The target was the DUF3806 domain-containing protein from Serinibacter arcticus.

Target sequence: MPHISPLTDDVVGEILSVAPDGYARLGLIPEADPEEVLRAVEDVLHLHRRGGDELDRQDLITLGVVVGDVFVRNLGWEWANLTYPDGATAFAVLDETHAVGNQPMNWVYDIAGNANREIALVLGYNLVARGEWPPAQPGDALMLH

Starting antibody Fv, numbered sequentially along each chain: VH: QVQLVQSGGGLVKPGGSLRLSCAASGFSLILNFYSWIRQAPGKGLEWVSDIIEFNQSIEYADFVKGRLTISRDNVKNSMYLHMNSLRVEDTAVYYCARHGQHKMVWGQGTLVTVSA VL: EIVMTQSPGTLSLSPGETATLSCRASQMVKSKSFAWYQQRRGQAPRLLIYGASTRATDTPDRFRGSGSGTDFILTISRLEPEDFAVYYCQYNFSSPWTFGQGTKLEIK

In silico complex, binder last:
């Protein structure tokens, strides 16, 4: 299981500076309906995989930040840093008990780079919004995607 | 303001090893990606490697394959280039650089000299 | 892989003149990921123009970037002594990073 630690103030500051750019890119505001936001991200990813308006690394970071922000703003989830036994690290958004989460930048990056990866941001959000996830204990940080 | 401060470098014999350091201030290395770029004396700029922090994806140029590796210290907000099996043709100034949304920040450069 | 080709290799001019530097990409590139760098002797490169035409912080207004697709131009009006340096174009959309080979702007 990963070690969970809070983000540094510098990383929080970067997320706060990047998220507005992401919503603006989608033609939306942070207060928009979460399904509308996530569907807009899905649409951009579909276009990218079809060879239209390819996304660069910064685009993918920005979209990942928006995805994470949707979980934070609408479900009360929180950003955290995960450190795995092999030393690998990842940014995640976790539910309030730290039982489950996702890694939004990795999620978006994997979708963009793998034509076989299902684009299911809206579905994934709606499931956890209803409290539907595999058995997990507080602190497990089980990654759902 | 964003700054990258480099250290390390120096004179080493062929087959030797060195570690270059790149310390960041005024921002976190975690959300961005960084590059190492080198410049041999009198030559142009040559990409060496990239690291994307959020997924730890690392790419290297073919000419350094297996000899150079990147590592990271999140506590010190620093990136390192570990250089092994150095050759005379690795002699260059090595720059670290951070990719920003509206600008790119360069370190001041570190000279590595590989000579018998 | 995208190759960036700069011309001329060397440009000899006097202060007060206008320099025109060209960079051609081997295929269509996204302007948002196209940049120009200046490197004065003994210094690190510094960003001049990003997004093909937008001046970076502290770039004087005599530097102007233009072009799109495969053809990009850096124009430097009213050359000053500190402008005599090497200039690189760069495309940074994805790895590997590709730099042009450089244009040296030298005093006549």
């Amino acid at each position: 299981m990963p070690h969970i630690s809070p983000l540094t103030d510098d990383v929080v500051g970067e997320i706060l500076s990047v998220a507005p750019d992401g919503y603006a890119r989608l033609g939306l505001i942070p207060e928009a309906d979460p399904e509308e936001v996530l569907r807009a991200v899905e649409d951009v990813l579909h276009l990218h995989r079809r060879g239209g308006d390819e996304l660069d690394r910064q685009d993918l970071i920005t979209l990942g930040v928006v995805v994470g922000d949707v979980f934070v703003r609408n479900l009360g989830w929180e950003w955290a840093n995960l450190t795995y036994p092999d030393g690998a690290t990842a940014f995640a958004v976790l539910d309030e008990t730290h039982a489950v989460g996702n890694q939004p930048m990795n999620w978006v990056y994997d979708i963009a780079g793998n034509a076989n990866r299902e684009i299911a941001l809206v579905l994934g959000y709606n499931l956890v919004a209803r409290g539907e996830w595999p058995p997990a204990q507080p602190g497990d940080a089980l990654m759902l995607h | 303001q964003v700054q990258l401060v480099q250290s390390g470098g120096g004179l080493v014999k062929p087959g030797g090893s060195l570690r270059l350091s790149c310390a960041a201030s005024g921002f976190s290395l975690i959300l961005n990606f960084y590059s190492w770029i080198r410049q041999a004396p009198g030559k142009g700029l040559e990409w060496v490697s990239d690291i994307i922090e959020f997924n730890q994806s690392i790419e290297y140029a073919d000419f350094v394959k297996g000899r150079l590796t990147i590592s990271r210290d999140n506590v010190k907000n620093s990136m390192y280039l570990h250089m092994n099996s150095l050759r005379v043709e690795d002699t260059a100034v090595y720059y670290c650089a951070r990719h920003g949304q509206h600008k790119m920040v360069w370190g001041q450069g570190t000279l590595v000299t590989v000579s018998a | 892989e995208i190759v960036m080709t700069q011309s001329p290799g060397t440009l000899s001019l006097s202060p007060g003149e206008t320099a025109t530097l060209s960079c051609r990409a081997s295929q269509m590139v996204k302007s948002k990921s196209f940049a120009w760098y200046q490197q004065r002797r003994g210094q690190a490169p510094r960003l001049l123009i990003y997004g093909a035409s937008t001046r970076a912080t502290d770039t004087p207004d005599r530097f102007r970037g233009s072009g799109s697709g495969t053809d990009f131009i850096l124009t430097i009006s009213r050359l000053e002594p500190e402008d005599f340096a090497v200039y690189y174009c760069q495309y940074n959309f994805s790895s590997p990073w590709t730099f042009g080979q450089g244009t040296k702007l030298e005093i006549k």

Every structure and binding effect described here was computed, and however plausible, none was measured.

The first mutant combined VH Q56N with VL F93H. VH Q56 had hydrogen-bonded to target T89, and VL F93 had packed against the target's E54, L55 and D56. The pair ranked worse than the starting sequence and was dropped. It could not be placed reliably on the target, so any reason is a guess: asparagine may have been too short to reach T89, or histidine too polar to replace the phenyl ring.

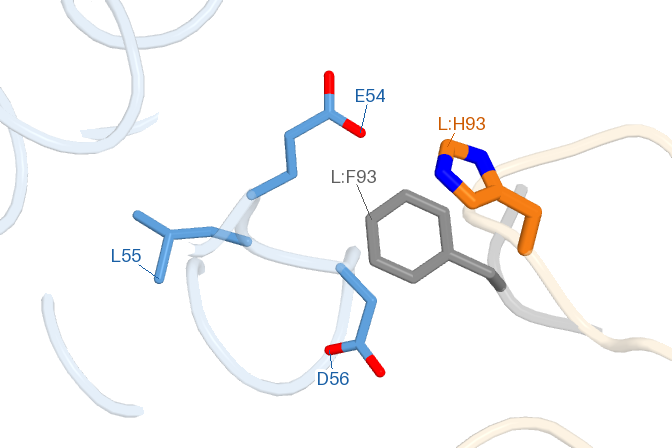
VL F93H, laid onto the parent's pose near target E54, L55 and D56, with the old side chain in gray, the new one in orange and target residues in blue. In every panel, a dashed line is a polar contact in that particular model; the text counts only contacts that most of the models share.

Next came VH F33L and VH S57N. The first replaced a ring that lay against target R57, the second a serine that grazed target Y109. Computed binding went down, and the model found no convincing pose. An aromatic face suits arginine's flat, charged tip, and leucine may have been a poor substitute, though the asparagine could also have been responsible.

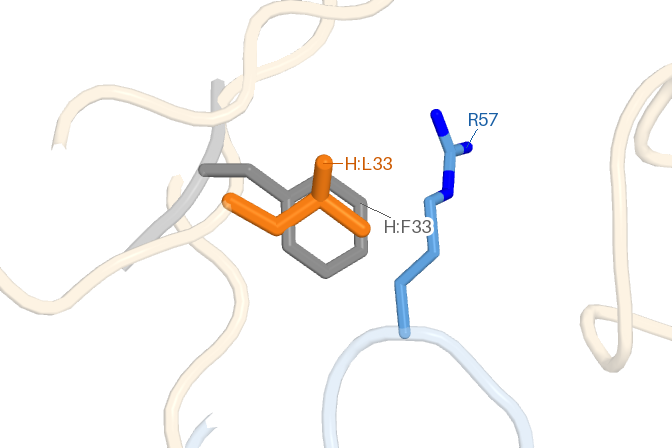
VH F33L beside target R57.

VH I30K changed a residue that packed on target V11 and F91, while VL F93Y added a hydroxyl to the ring beside target E54, L55 and D56. This mutant was a poorer predicted binder, with an uncertain position on the target. Lysine's charge may have been unwelcome next to V11 and F91, but its effect could not be separated from the tyrosine's.

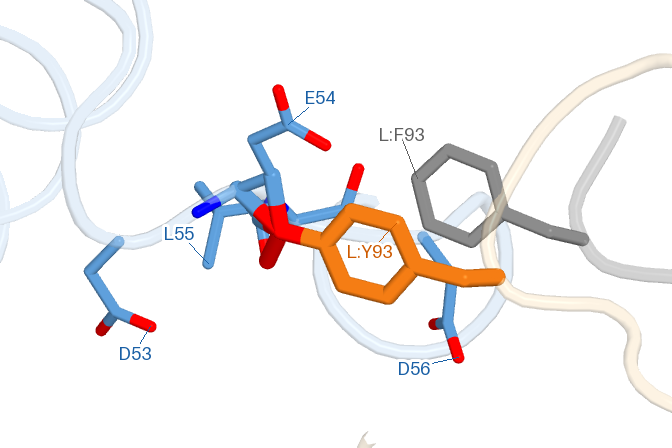
VL F93Y with target D53, E54, L55 and D56.

VH R98Q and VH Q101S both fell in CDR-H3, where R98 had formed a salt bridge with target E14 and Q101 a hydrogen bond with target D21. Predicted binding was essentially unchanged, and the parent sequence stayed. VH Q98 made no lasting contact, and VH S101 only brushed target V18 and Q58. The lost bonds may have contributed little, as often happens when water competes for the same polar groups.

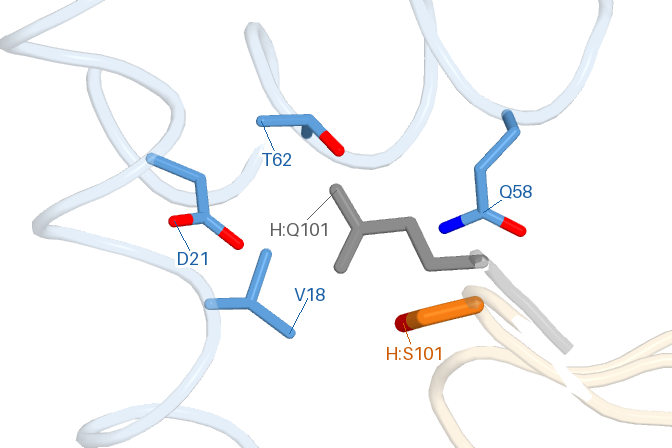
VH Q101S among target V18, D21, Q58 and T62.

VH L31I was paired with VL S95R. The leucine had nestled against target V11, E14, I15 and F91, and the serine had hydrogen-bonded to target R57. Together the mutations were predicted to weaken binding, and no dependable pose emerged. Isoleucine branches closer to the backbone and may have fitted the hydrophobic patch badly, while the new arginine risked repelling target R57.

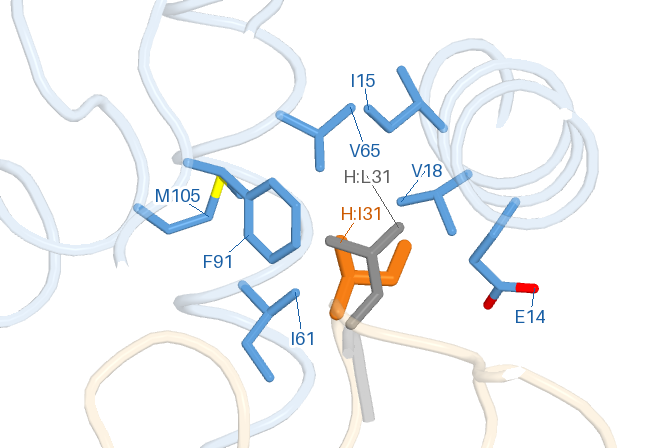
VH L31I amid target E14, I15, V18, I61, V65, F91 and M105.

VH I30S and VL F93L each made a side chain smaller, the first against target V11 and F91, the second against target E54, L55 and D56. The mutant ranked better and became the parent sequence. VH S30 hydrogen-bonded to target E14, and VL L93 still packed on target E54 and D56. Elsewhere, VH S57 gained packing and a hydrogen bond with target Y109, VH Q101 bonded to target Q58, and VL K30 stopped packing on target E54. Less bulk may have let the antibody settle differently, although neither mutation was tested alone.

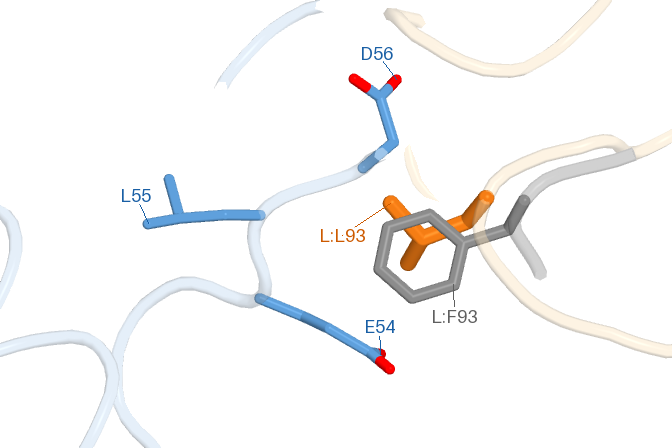
VL F93L next to target E54, L55 and D56.

On that background came VH I52L and VH S57D. The isoleucine had packed on target R57 and Y109, and the serine had bonded to and leaned on that same tyrosine. Computed binding went up, and both mutations were carried forward. VH L52 kept the old contacts and also reached target I61, VH D57 preserved the interactions with Y109, and VH F54 now touched target F91. Leucine's shape probably filled this spot more fully, and the aspartate put a complementary charge near target R57.

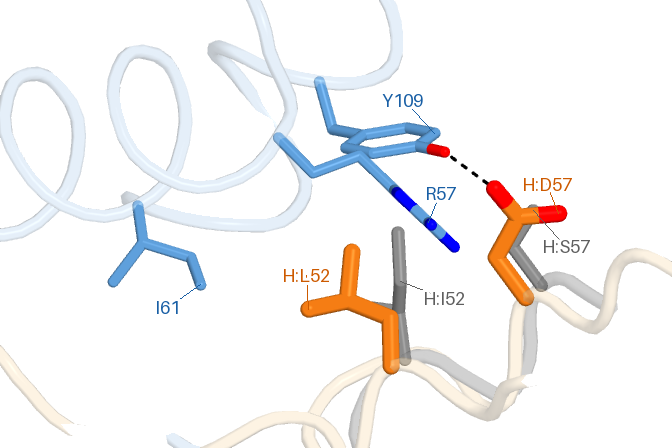
VH I52L and VH S57D with target R57, I61 and Y109.

The following mutant carried VH S28T and VH E59L. VH S28 had only skimmed target T8, and VH E59, originally salt-bridged to target R57, now touched it just lightly. This combination was predicted to bind worse and was set aside. Yet VH T28 packed on target T8 and D10, and VH L59 packed on R57. The added contacts did not explain the result, though removing a negative charge near the arginine may have outweighed them.

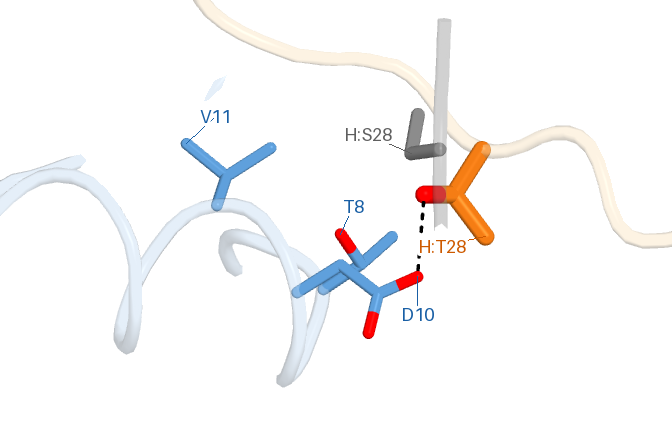
VH S28T alongside target T8, D10 and V11.

VH L52I restored the original residue where leucine had packed on target R57, I61 and Y109. With it came VH N55T, at a position in slight contact with target N106 and Y109. The mutant ranked far worse and had no trustworthy pose. Earlier parents had accommodated isoleucine, which cast some suspicion on the threonine. Asparagine can adopt turn conformations that threonine resists, so CDR-H2 may have changed shape.

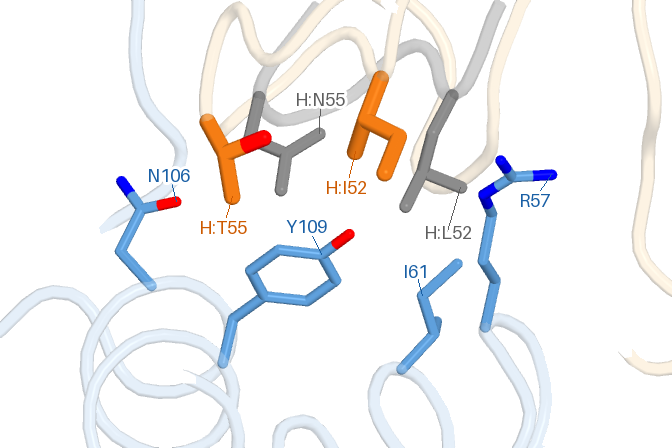
VH L52I and VH N55T near target R57, I61, N106 and Y109.

VH F54W enlarged a ring surrounded by target I61, F91, M105, N106 and Y109, and VH R98L replaced the arginine salt-bridged to target E14. The result was a poorer predicted binder. Tryptophan touched the same residues as phenylalanine, while VH L98 had no stable target contact. Since losing that salt bridge had seemed harmless before, the larger ring may have been a tight fit, but leucine might instead have disturbed CDR-H3.

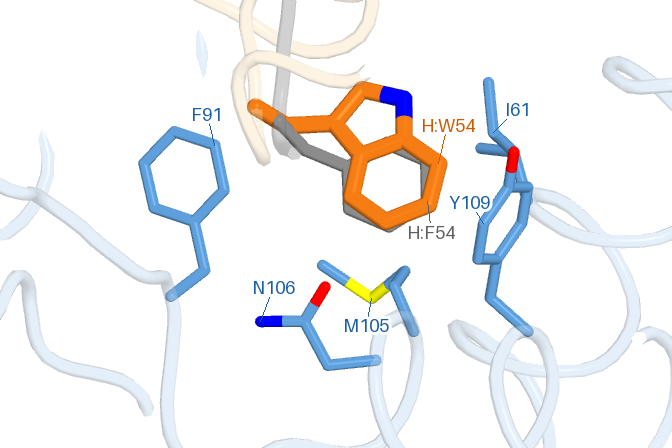
VH F54W surrounded by target I61, F91, M105, N106 and Y109.

VH D50F and VH L52A altered two neighbors of target R57. The aspartate had formed a salt bridge with it, and the leucine had packed on it along with target I61 and Y109. Computed binding fell sharply, and the complex could not be modelled with confidence. The pair probably stripped the arginine of both a countercharge and a hydrophobic wall, while pushing a bulky ring into the space.

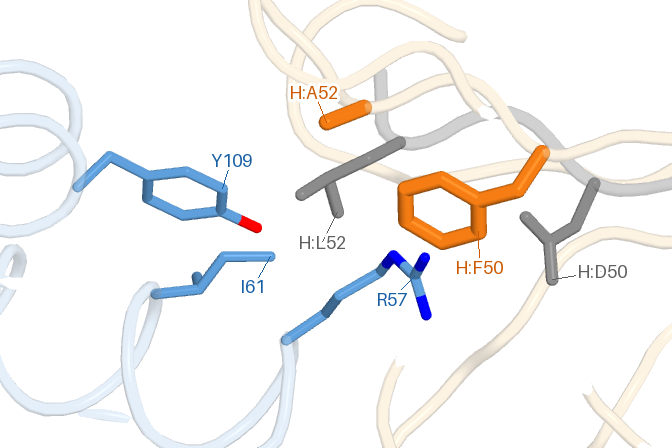
VH D50F and VH L52A with target R57, I61 and Y109.

VH E59D shortened the acid lightly touching target R57, and VL S94Y enlarged a residue with no consistent target contact. This mutant was predicted to bind much worse, again without a reliable pose. The parent's contacts offered little explanation. Tyrosine may have crowded CDR-L3, or the full length of glutamate may have mattered.

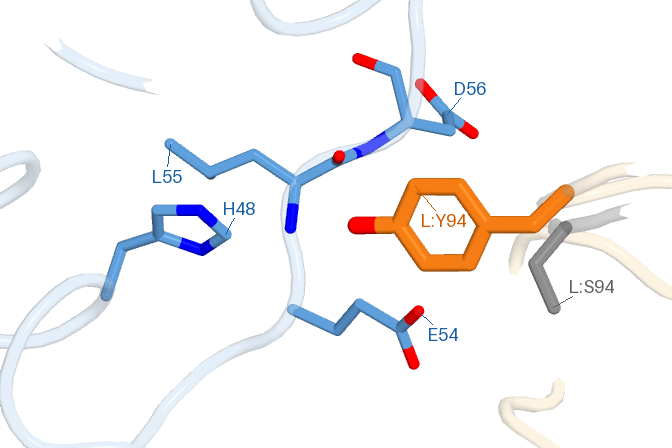
VL S94Y, laid onto the parent's pose near target H48, E54, L55 and D56.

VH S28H returned to the serine at the edge of target T8, and VH G100R added a side chain where glycine had made no regular contact. The mutant ranked far better and took over as the parent sequence. VH H28 packed on target D10 and V11 and made a backbone hydrogen bond to target E14. VH R100 formed a salt bridge with E14 and a hydrogen bond with target S17. VH Q101 also gained a backbone bond to target Q58, although VL K32 came close to the like-charged target R25. Two underused positions now gripped the same acidic helix, which likely explained the gain, though their shares were unknown.

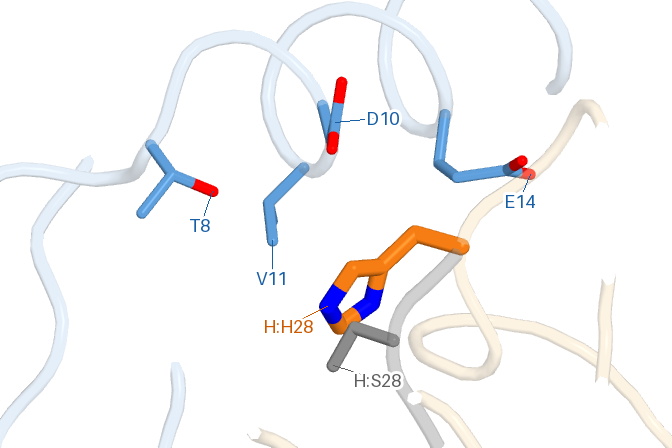
VH S28H with target T8, D10, V11 and E14.

VH F27K replaced a ring that grazed target E14, and VH F33Y added a hydroxyl to the ring packed on target R57. The mutations were predicted to weaken binding greatly and were not kept. VH K27 made only glancing contact with target D10, as did VH Y33 with target R57 and Q58. VH H28 lost its hold on target D10, V11 and E14, while VH L29, S30 and L31 made new contacts with E14. This suggested a rearranged CDR-H1, perhaps because VH F27 had supported the loop from within.

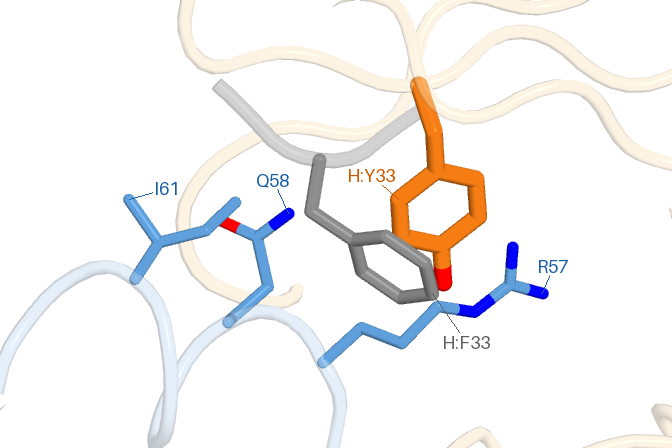
VH F33Y beside target R57, Q58 and I61.

The best design carried VH S28H, I30S, I52L, S57D and G100R, together with VL F93L. It ranked far better than the starting antibody, and its interface was predicted with confidence.

Final sequence: VH: QVQLVQSGGGLVKPGGSLRLSCAASGFHLSLNFYSWIRQAPGKGLEWVSDILEFNQDIEYADFVKGRLTISRDNVKNSMYLHMNSLRVEDTAVYYCARHRQHKMVWGQGTLVTVSA VL: EIVMTQSPGTLSLSPGETATLSCRASQMVKSKSFAWYQQRRGQAPRLLIYGASTRATDTPDRFRGSGSGTDFILTISRLEPEDFAVYYCQYNLSSPWTFGQGTKLEIK

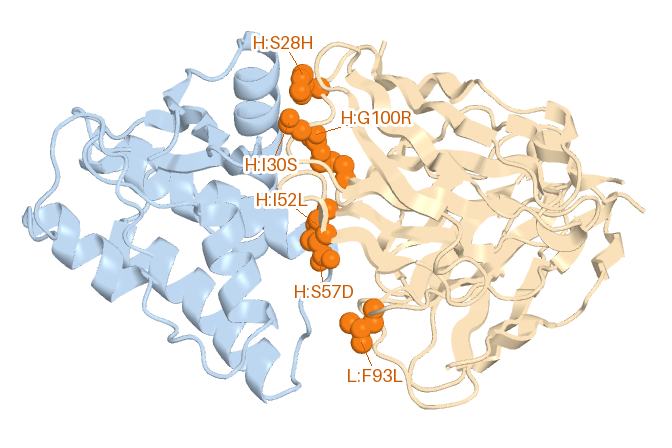
The final complex, with the target in pale blue, the antibody in pale orange and the side chains that differ from the start as orange spheres.

Against this target, the predictions favored surrounding its R57 with acids and hydrophobic side chains. In the final model, VH D50 and D57 formed salt bridges with it, while VH F33 and L52 packed against it. The target's mostly hydrophobic surface at I15, I61, F91, M105 and Y109 suited leucine and phenylalanine, supplied by VH L31, L52 and F54. The helix carrying target D10, E14 and S17 favored histidine at VH 28, arginine at VH 100 and a hydrogen-bonding asparagine at VH 32, with a small serine at VH 30 resting on target F91. Along the target's acidic E54 to D59 stretch, the favored design placed leucine rather than a ring at VL 93, and a lysine at VL 32 that paired with target D56 and D59.

The predictions disfavored mutants that removed acid from around target R57, added positive charge beside it, replaced VH F33, enlarged VH F54, or altered likely loop supports such as VH F27 and N55. Because every mutation came with a partner, these preferences were firmer for the combinations than for any single residue.